Client: Which surface of the target does this binder cover?

Consultant: A patch of a Desulfocapsaceae D-alanyl-D-alanine carboxypeptidase, where a cluster of aromatic side chains adjoins a helix rich in positive charge.

Client: The target sequence is MVIDGFYYIVPAPWAGNKIEAPALSSDSFRQVPAELTYNRTNIYVHSIALPPLLAMLDRAREDGVELLVESGYRSERYQRTIFKRMMAQGRIFTDIIRYVAPPGYSQHALGTAVDFHPSNWRFADTRAYAWLQENAAAFSFKETYSRSNKRNMPWEAWHWNYCGK

The starting design, an 81-residue minibinder, is SAEEEVLEIFEDALKELGVDISDEESLKEFRKFVISDLLDGGSYPSEEDAIEAAKDIREYMKENPPKNLEDAKKIISLQSR

Predicted structure:
Amino acid sequence: MVIDGFYYIVPAPWAGNKIEAPALSSDSFRQVPAELTYNRTNIYVHSIALPPLLAMLDRAREDGVELLVESGYRSERYQRTIFKRMMAQGRIFTDIIRYVAPPGYSQHALGTAVDFHPSNWRFADTRAYAWLQENAAAFSFKETYSRSNKRNMPWEAWHWNYCGK
Amino acid sequence: SAEEEVLEIFEDALKELGVDISDEESLKEFRKFVISDLLDGGSYPSEEDAIEAAKDIREYMKENPPKNLEDAKKIISLQSR
Repeated sequence: MVIDGFYYIVPAPWAGNKIEAPALSSDSFRQVPAELTYNRTNIYVHSIALPPLLAMLDRAREDGVELLVESGYRSERYQRTIFKRMMAQGRIFTDIIRYVAPPGYSQHALGTAVDFHPSNWRFADTRAYAWLQENAAAFSFKETYSRSNKRNMPWEAWHWNYCGK
Repeated sequence: SAEEEVLEIFEDALKELGVDISDEESLKEFRKFVISDLLDGGSYPSEEDAIEAAKDIREYMKENPPKNLEDAKKIISLQSR
């Protein structure tokens, strides 16, 4: 991949997990209701993912579990901007990608992925994570980077992707 | 100020693209949204970075013209994150 005119080889494990995000117009996206977001932020998901997301969160609430969306769609343009900044601050590419998806490798660019709050390692110890493990499949959501994921990626208990139609 | 510069970037672009910005209430809400999204939202570590983002989103809008102010807000939100 190219950043600011310099070529970077994307190594394993990312190399086998490139995301082919189509060019999507703004009409393909729907806003997550602010009350279902952490900090009442402007979060969007692909239109095909919003109804099953809402149904899942409603079922979680009925079961006494609160799920708040912290991140949804993230553009490839924004991902490139973040990388340019980190590298300008002296961080090396190979260090950044240990924890941050390179441009073209984030499922958030599809609009079907959500990160639940807290979007860090602590999520794995929550009742919400246990609930998602038992229930998310009924709504076509999958844990992309599960503890034993076949992508050889670090575990991200907070990251769930809509895989339905 | 950074606020004035970011707002000028988007308002000038919208006028050039033929988007109607004459409704006072809609424009006021658009301005509040832009400031909140790019400057107050924590997505950018400095005002200079937010201004650069506004310039990049302006270029995106030239290729993907907003239909109206509501669509412009949506585009800014989608492209600022």

How are its variants judged?

Consultant: Structures and outcomes alike come from computer prediction, with nothing measured in a lab. Each variant is built on the incumbent, the best design so far, and its mutations carry forward only if it improves on that design.

Client: Binder Val6 has no steady target contact, while Asp56 lies against target Arg77 in a salt bridge. Would V6I with D56E make the binder better?

Consultant: Probably, yes, so both stay. Glu56 keeps the bridge and hydrogen-bonds to target Thr81, while binder Phe33 and Asp37 gain contacts with target Asn42. Ile6 makes no steady contact, so glutamate's longer reach is a plausible explanation, though neither mutation is isolated.

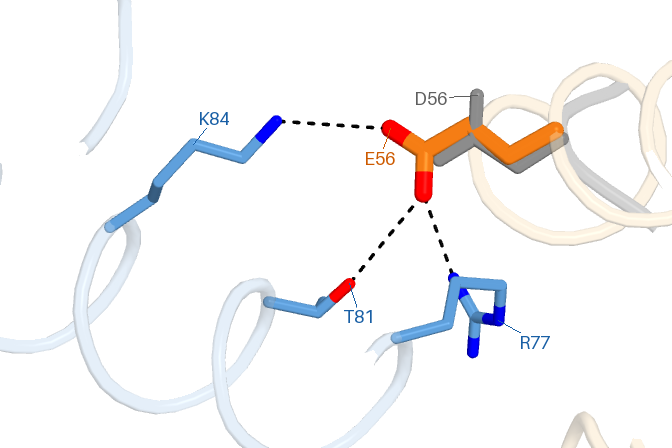
D56E beside target Arg77, Thr81 and Lys84, with the old side chain gray, the new one orange and target residues blue. Throughout, dashed lines are the polar contacts of just the one model drawn; the text goes by what most predictions agree on, which may be fewer bonds.

Client: Binder Lys67 forms a salt bridge with target Asp27. Can you tell me whether K67L damages the interface?

Consultant: Yes, binding likely suffers badly. No reliable bound arrangement emerges. Leucine cannot pair with a carboxylate, which suggests that this loop's salt bridge is an important anchor.

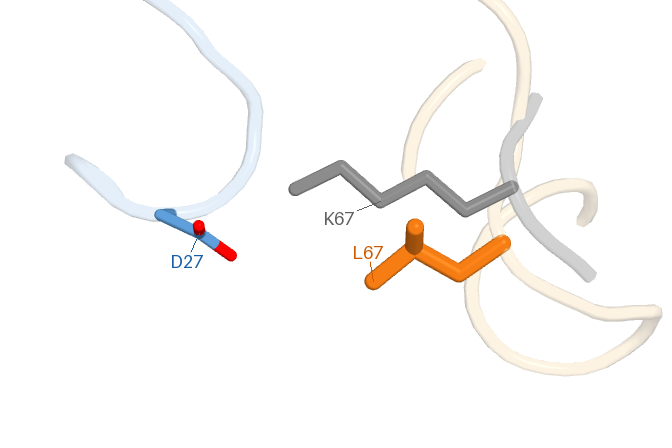
K67L beside target Asp27.

Client: Binder Asp71 hydrogen-bonds to target Ser26, near the like-charged Asp27. Binder Leu78 nestles against target Ser26, Phe29, Tyr44 and Tyr73. How does D71T with L78Y compare with the incumbent?

Consultant: It is predicted to bind far more weakly, and its placement becomes uncertain. Tyrosine may crowd the aromatic cluster, or threonine may lose the hydrogen bond; the two effects cannot be separated.

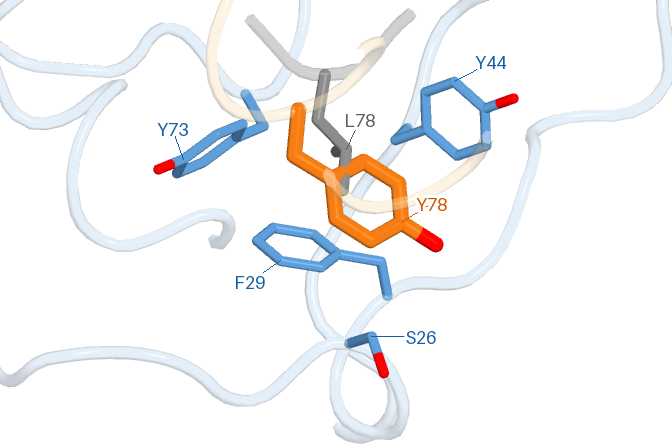
L78Y among target Ser26, Phe29, Tyr44 and Tyr73.

Client: Phe33, in the binder's second helix, rests against target Asn42. Would F33N be an improvement?

Consultant: Probably, yes, and it carries forward. Asn33 hydrogen-bonds to Asn42, and binder Arg81 gains contact with target Tyr78. An amide that can donate and accept hydrogen bonds presumably suits this polar partner better than a phenyl ring.

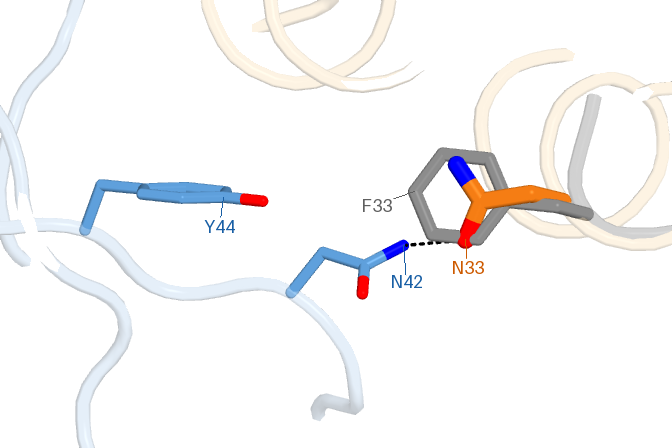
F33N beside target Asn42 and Tyr44.

Client: Back to binder Leu78, seated against target Ser26 and the aromatic cluster. Does L78F alone harm the interface?

Consultant: Yes, binding likely suffers severely, with no dependable complex predicted. Phenylalanine is hydrophobic too, so the trouble is probably shape: a broad, rigid ring may not fit where leucine does.

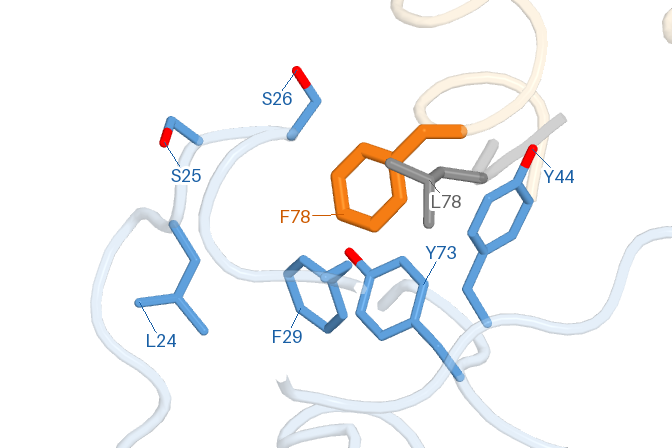
L78F among target Leu24, Ser25, Ser26, Phe29, Tyr44 and Tyr73.

Client: Binder Lys74 touches target Ser26, Phe29 and Tyr44, as binder Leu78 does, and hydrogen-bonds to the backbones of the first two. Describe how K74R with L78I binds.

Consultant: More weakly than the incumbent, by prediction. Arg74 keeps the hydrogen bonds but loses the packing and sits near the positive target Arg30. Ile78 holds the aromatics but loses Ser26. Elsewhere, hydrogen bonds to target Arg77 and Thr81 disappear. Either mutation could be disturbing the fit.

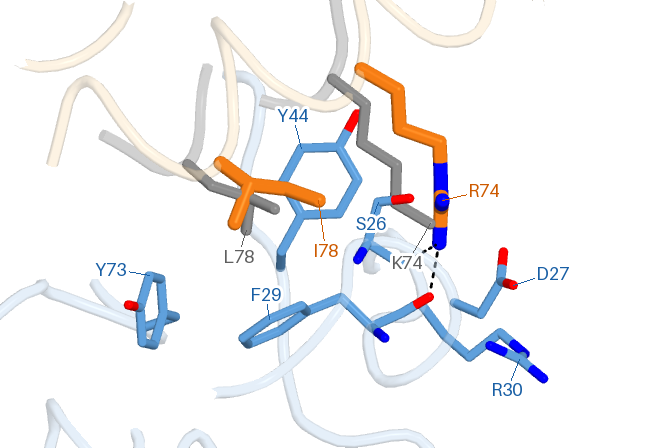
K74R and L78I among target Ser26, Asp27, Phe29, Arg30, Tyr44 and Tyr73.

Client: Binder Asn33 hydrogen-bonds to target Asn42. Would N33H make the binder better?

Consultant: Probably not; it looks unchanged, so Asn33 stays. Histidine also hydrogen-bonds to Asn42 and lies against it, while binder Ile57 loses contact with target Arg77. Either polar side chain seems to serve.

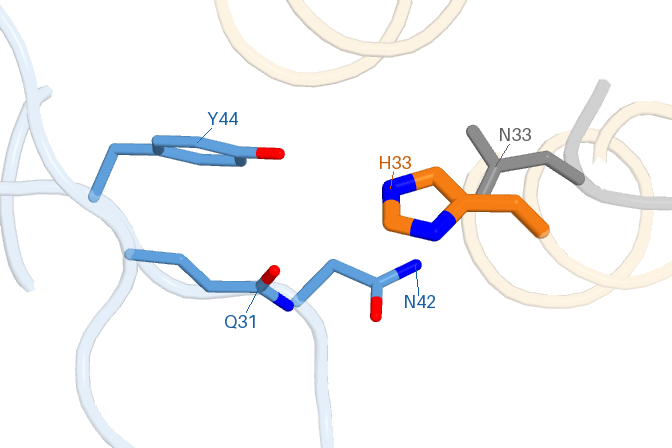
N33H beside target Gln31, Asn42 and Tyr44.

Client: Ala53, in the binder's third helix, just grazes target Arg77. Does A53V damage the interface?

Consultant: Yes, binding likely suffers. Valine only brushes target Arg77, Thr81 and Arg85, while binder Ser43 and Tyr44 lose their hydrogen bonds to target Tyr78 and Arg77, respectively. The branched side chain may nudge that binder loop out of place.

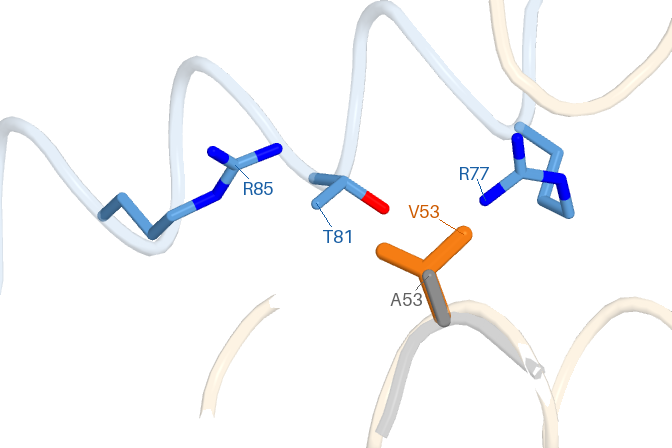
A53V beside target Arg77, Thr81 and Arg85.

Client: N33Q with K67H changes the binder's hydrogen-bond partner for target Asn42 and its salt-bridge partner for target Asp27. How does this variant compare?

Consultant: It is expected to bind more weakly than the incumbent. Gln33 skims target Asn42 and Tyr44, and His67 has no steady contact. Glutamine may be too long, and histidine too short and too weakly charged; either could explain the decline.

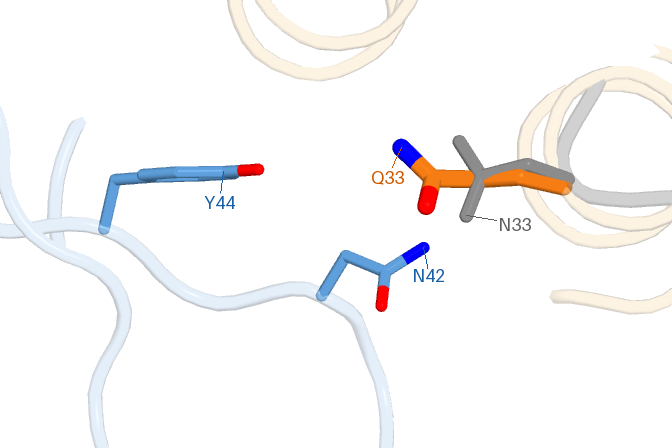
N33Q beside target Asn42 and Tyr44.

Client: In the incumbent, Glu56 forms salt bridges with target Arg77 and Lys84 and hydrogen-bonds to target Thr81. Would E56K help?

Consultant: Probably not; it looks far worse. Lys56 finds no steady partner, and the loop holding binder Ser43 and Tyr44 loses contacts with target Arg77 and Tyr78, though backbone hydrogen bonds form elsewhere. The basic target helix probably repels the added positive charge.

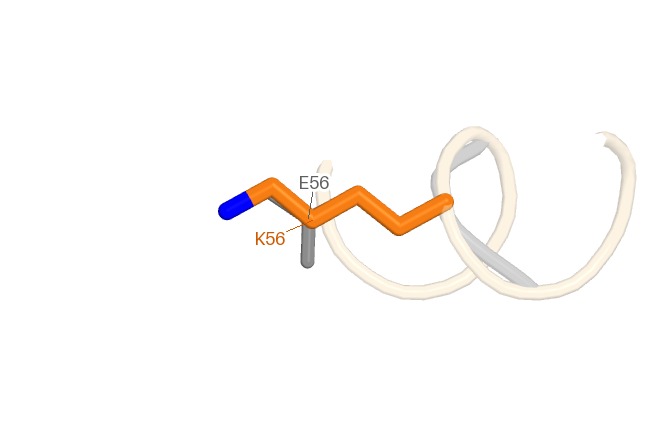
E56K, with the old binder laid onto the new pose and no target residue close enough to draw.

Client: Binder Asp37 hydrogen-bonds to target Asn42, and binder Tyr60 hardly reaches target Leu24. Does D37Y with Y60W hurt the interface?

Consultant: Yes, binding likely suffers greatly. Trp60 now rests on Leu24, but Tyr37 only grazes Asn42. Losing the hydrogen bond may outweigh the added packing, although either bulky replacement could be responsible.

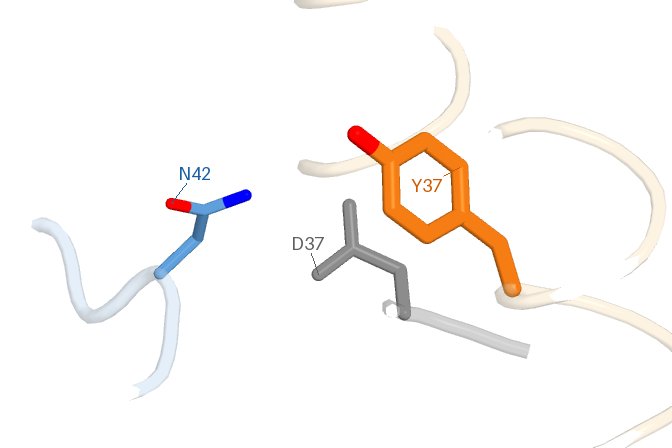
D37Y beside target Asn42.

Client: Given binder Tyr60's faint contact with target Leu24, how does Y60K compare with the incumbent?

Consultant: Predicted binding is far weaker, with no trustworthy docking position. That faint contact doesn't explain it. Perhaps tyrosine supports the binder's own fold, or lysine is unwelcome near target Arg77.

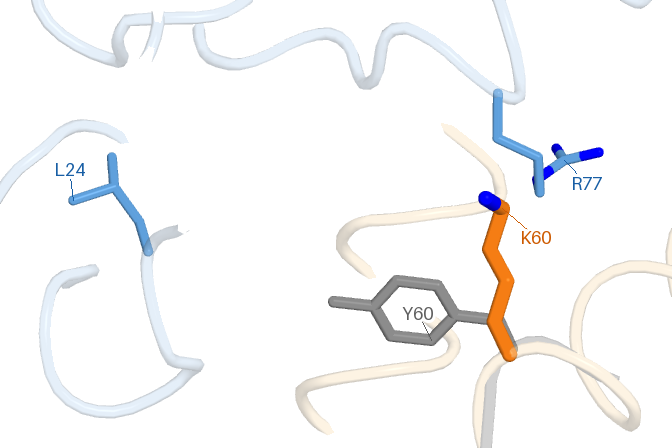
Y60K laid onto the earlier design's pose, beside target Leu24 and Arg77.

Client: Binder Lys74 still hydrogen-bonds to the backbones of target Ser26 and Phe29, and leans on both and on target Tyr44. Would K74V make the binder better?

Consultant: Probably, yes, and it joins the incumbent. Valine keeps only the contact with target Tyr44, and binder Glu56 loses its hydrogen bond to target Thr81, so contacts alone don't explain the gain. A compact hydrophobic residue may avoid the cost of partly burying a positive charge near target Arg30.

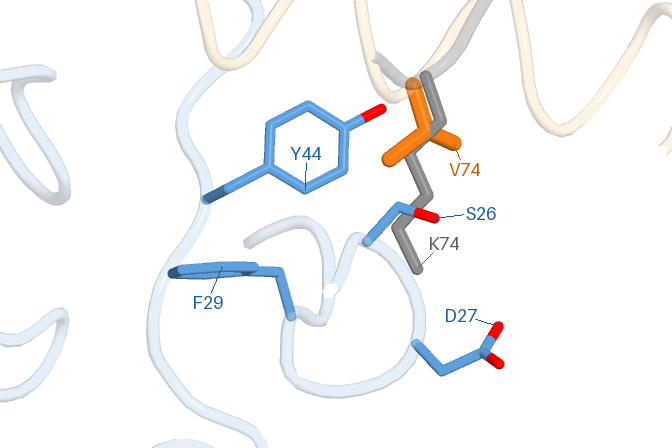
K74V among target Ser26, Asp27, Phe29 and Tyr44.

Client: Binder Asp37 touches and hydrogen-bonds to target Asn42, while binder Ile57 lies against target Arg77. Does D37G with I57V damage the interface?

Consultant: Yes, binding likely suffers a great deal. Gly37 has no steady contact, Val57 scarcely reaches Arg77, and binder Arg81 loses its hydrogen bond to the Asn42 backbone. Both mutations trim contacting side chains, and glycine may also loosen the helix, so neither can be singled out.

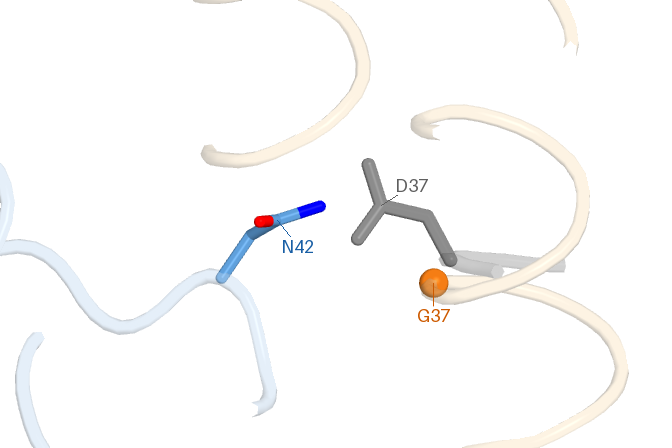
D37G beside target Asn42.

Client: Binder Ser43 sits against target Tyr78 and hydrogen-bonds to it through its own backbone. Describe how the S43L variant binds.

Consultant: It is modelled as binding more weakly than the incumbent. Leucine keeps both contacts, but binder Asn33 loses its hydrogen bond to target Asn42 as binder Gln79 gains one to target Ser75. The larger side chain may shift how the binder sits.

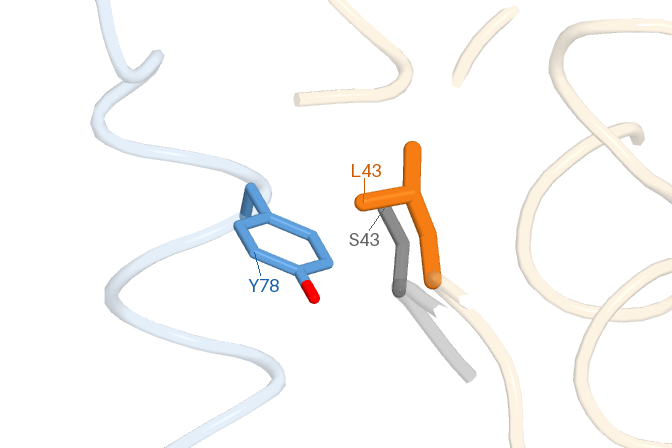
S43L beside target Tyr78.

Client: Neither Val34 in the binder's second helix nor Gly41 in the following loop contacts the target steadily. Would V34A with G41S help?

Consultant: Probably not; it looks unchanged, so neither is kept. The new residues make no steady contact either, suggesting that these positions tolerate small side chains.

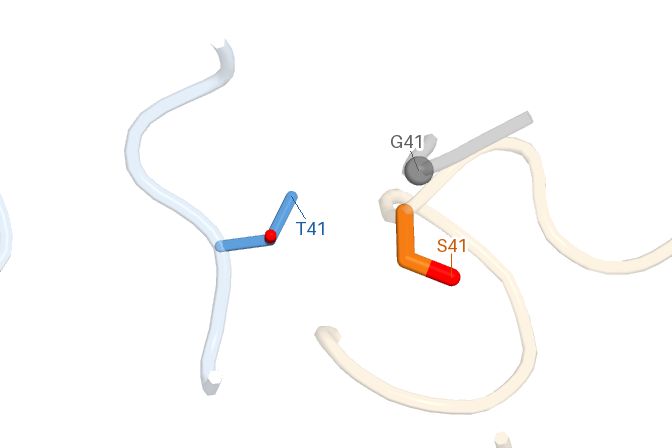
G41S beside target Thr41.

Client: Binder Ile35 has no steady target contact, whereas Ser43 engages target Tyr78. Does I35V with S43L harm the interface?

Consultant: Yes, binding likely suffers. Val35 remains without a partner, while Leu43 keeps Tyr78 and adds a backbone hydrogen bond to target Arg85. These contacts don't account for the decline, but S43L is the likelier cause, since it also fares worse alone.

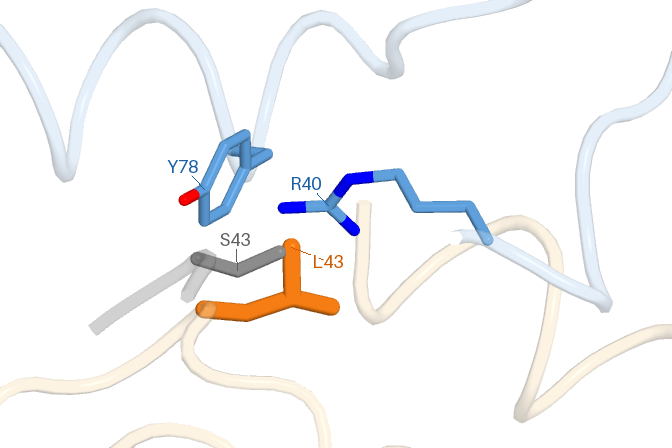
S43L beside target Arg40 and Tyr78.

Client: Binder Asn33 hydrogen-bonds to target Asn42. How does N33L compare with the incumbent?

Consultant: It is predicted to bind more weakly. Leucine merely brushes Asn42, and binder Val74 loses contact with target Tyr44. Leucine is close to asparagine in size, so its inability to form side-chain hydrogen bonds probably matters.

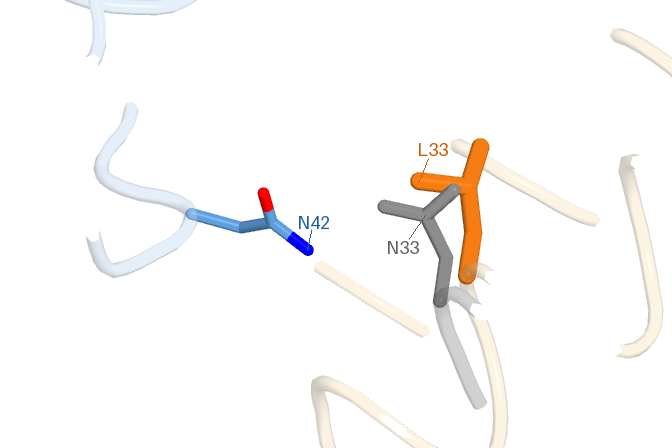
N33L beside target Asn42.

Client: Which design comes out best?

Consultant: The one carrying V6I, F33N, D56E and K74V. It is predicted to be far better than the start, with a confidently modelled interface. Its sequence is SAEEEILEIFEDALKELGVDISDEESLKEFRKNVISDLLDGGSYPSEEDAIEAAKEIREYMKENPPKNLEDAKVIISLQSR

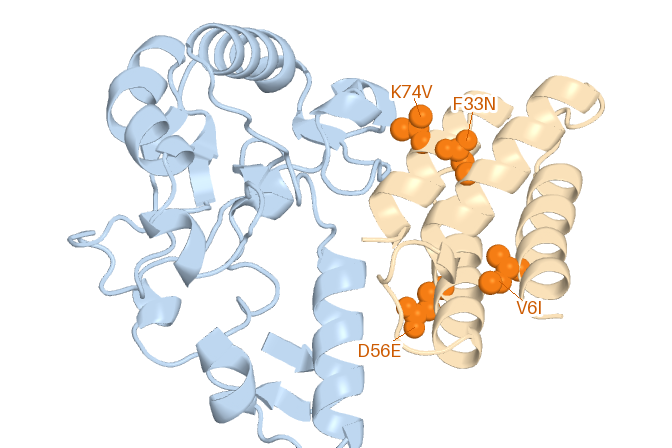
The final complex, with the target pale blue, the binder pale orange and side chains that differ from the start as orange spheres.

Client: So what does this target want from a binder?

Consultant: At the cluster of target Phe29, Tyr44 and Tyr73, the predictions favor modest aliphatic side chains: leucine at binder position 78 and valine at 74. They favor complementary charges, with binder Glu56 facing target Arg77 and Lys84, and binder Lys67 facing target Asp27. Target Asn42 appears to want hydrogen-bond partners: asparagine or histidine at binder position 33, and probably aspartate at 37.

They also favor keeping binder Tyr60, and leaving the loop with binder Ser43 and Tyr44 settled against target Arg77 and Tyr78. On the binder, they argue against aromatic rings at 78, lysine at 56 or 60, hydrophobic residues at 33 or 67, and extra bulk at 43 or 53.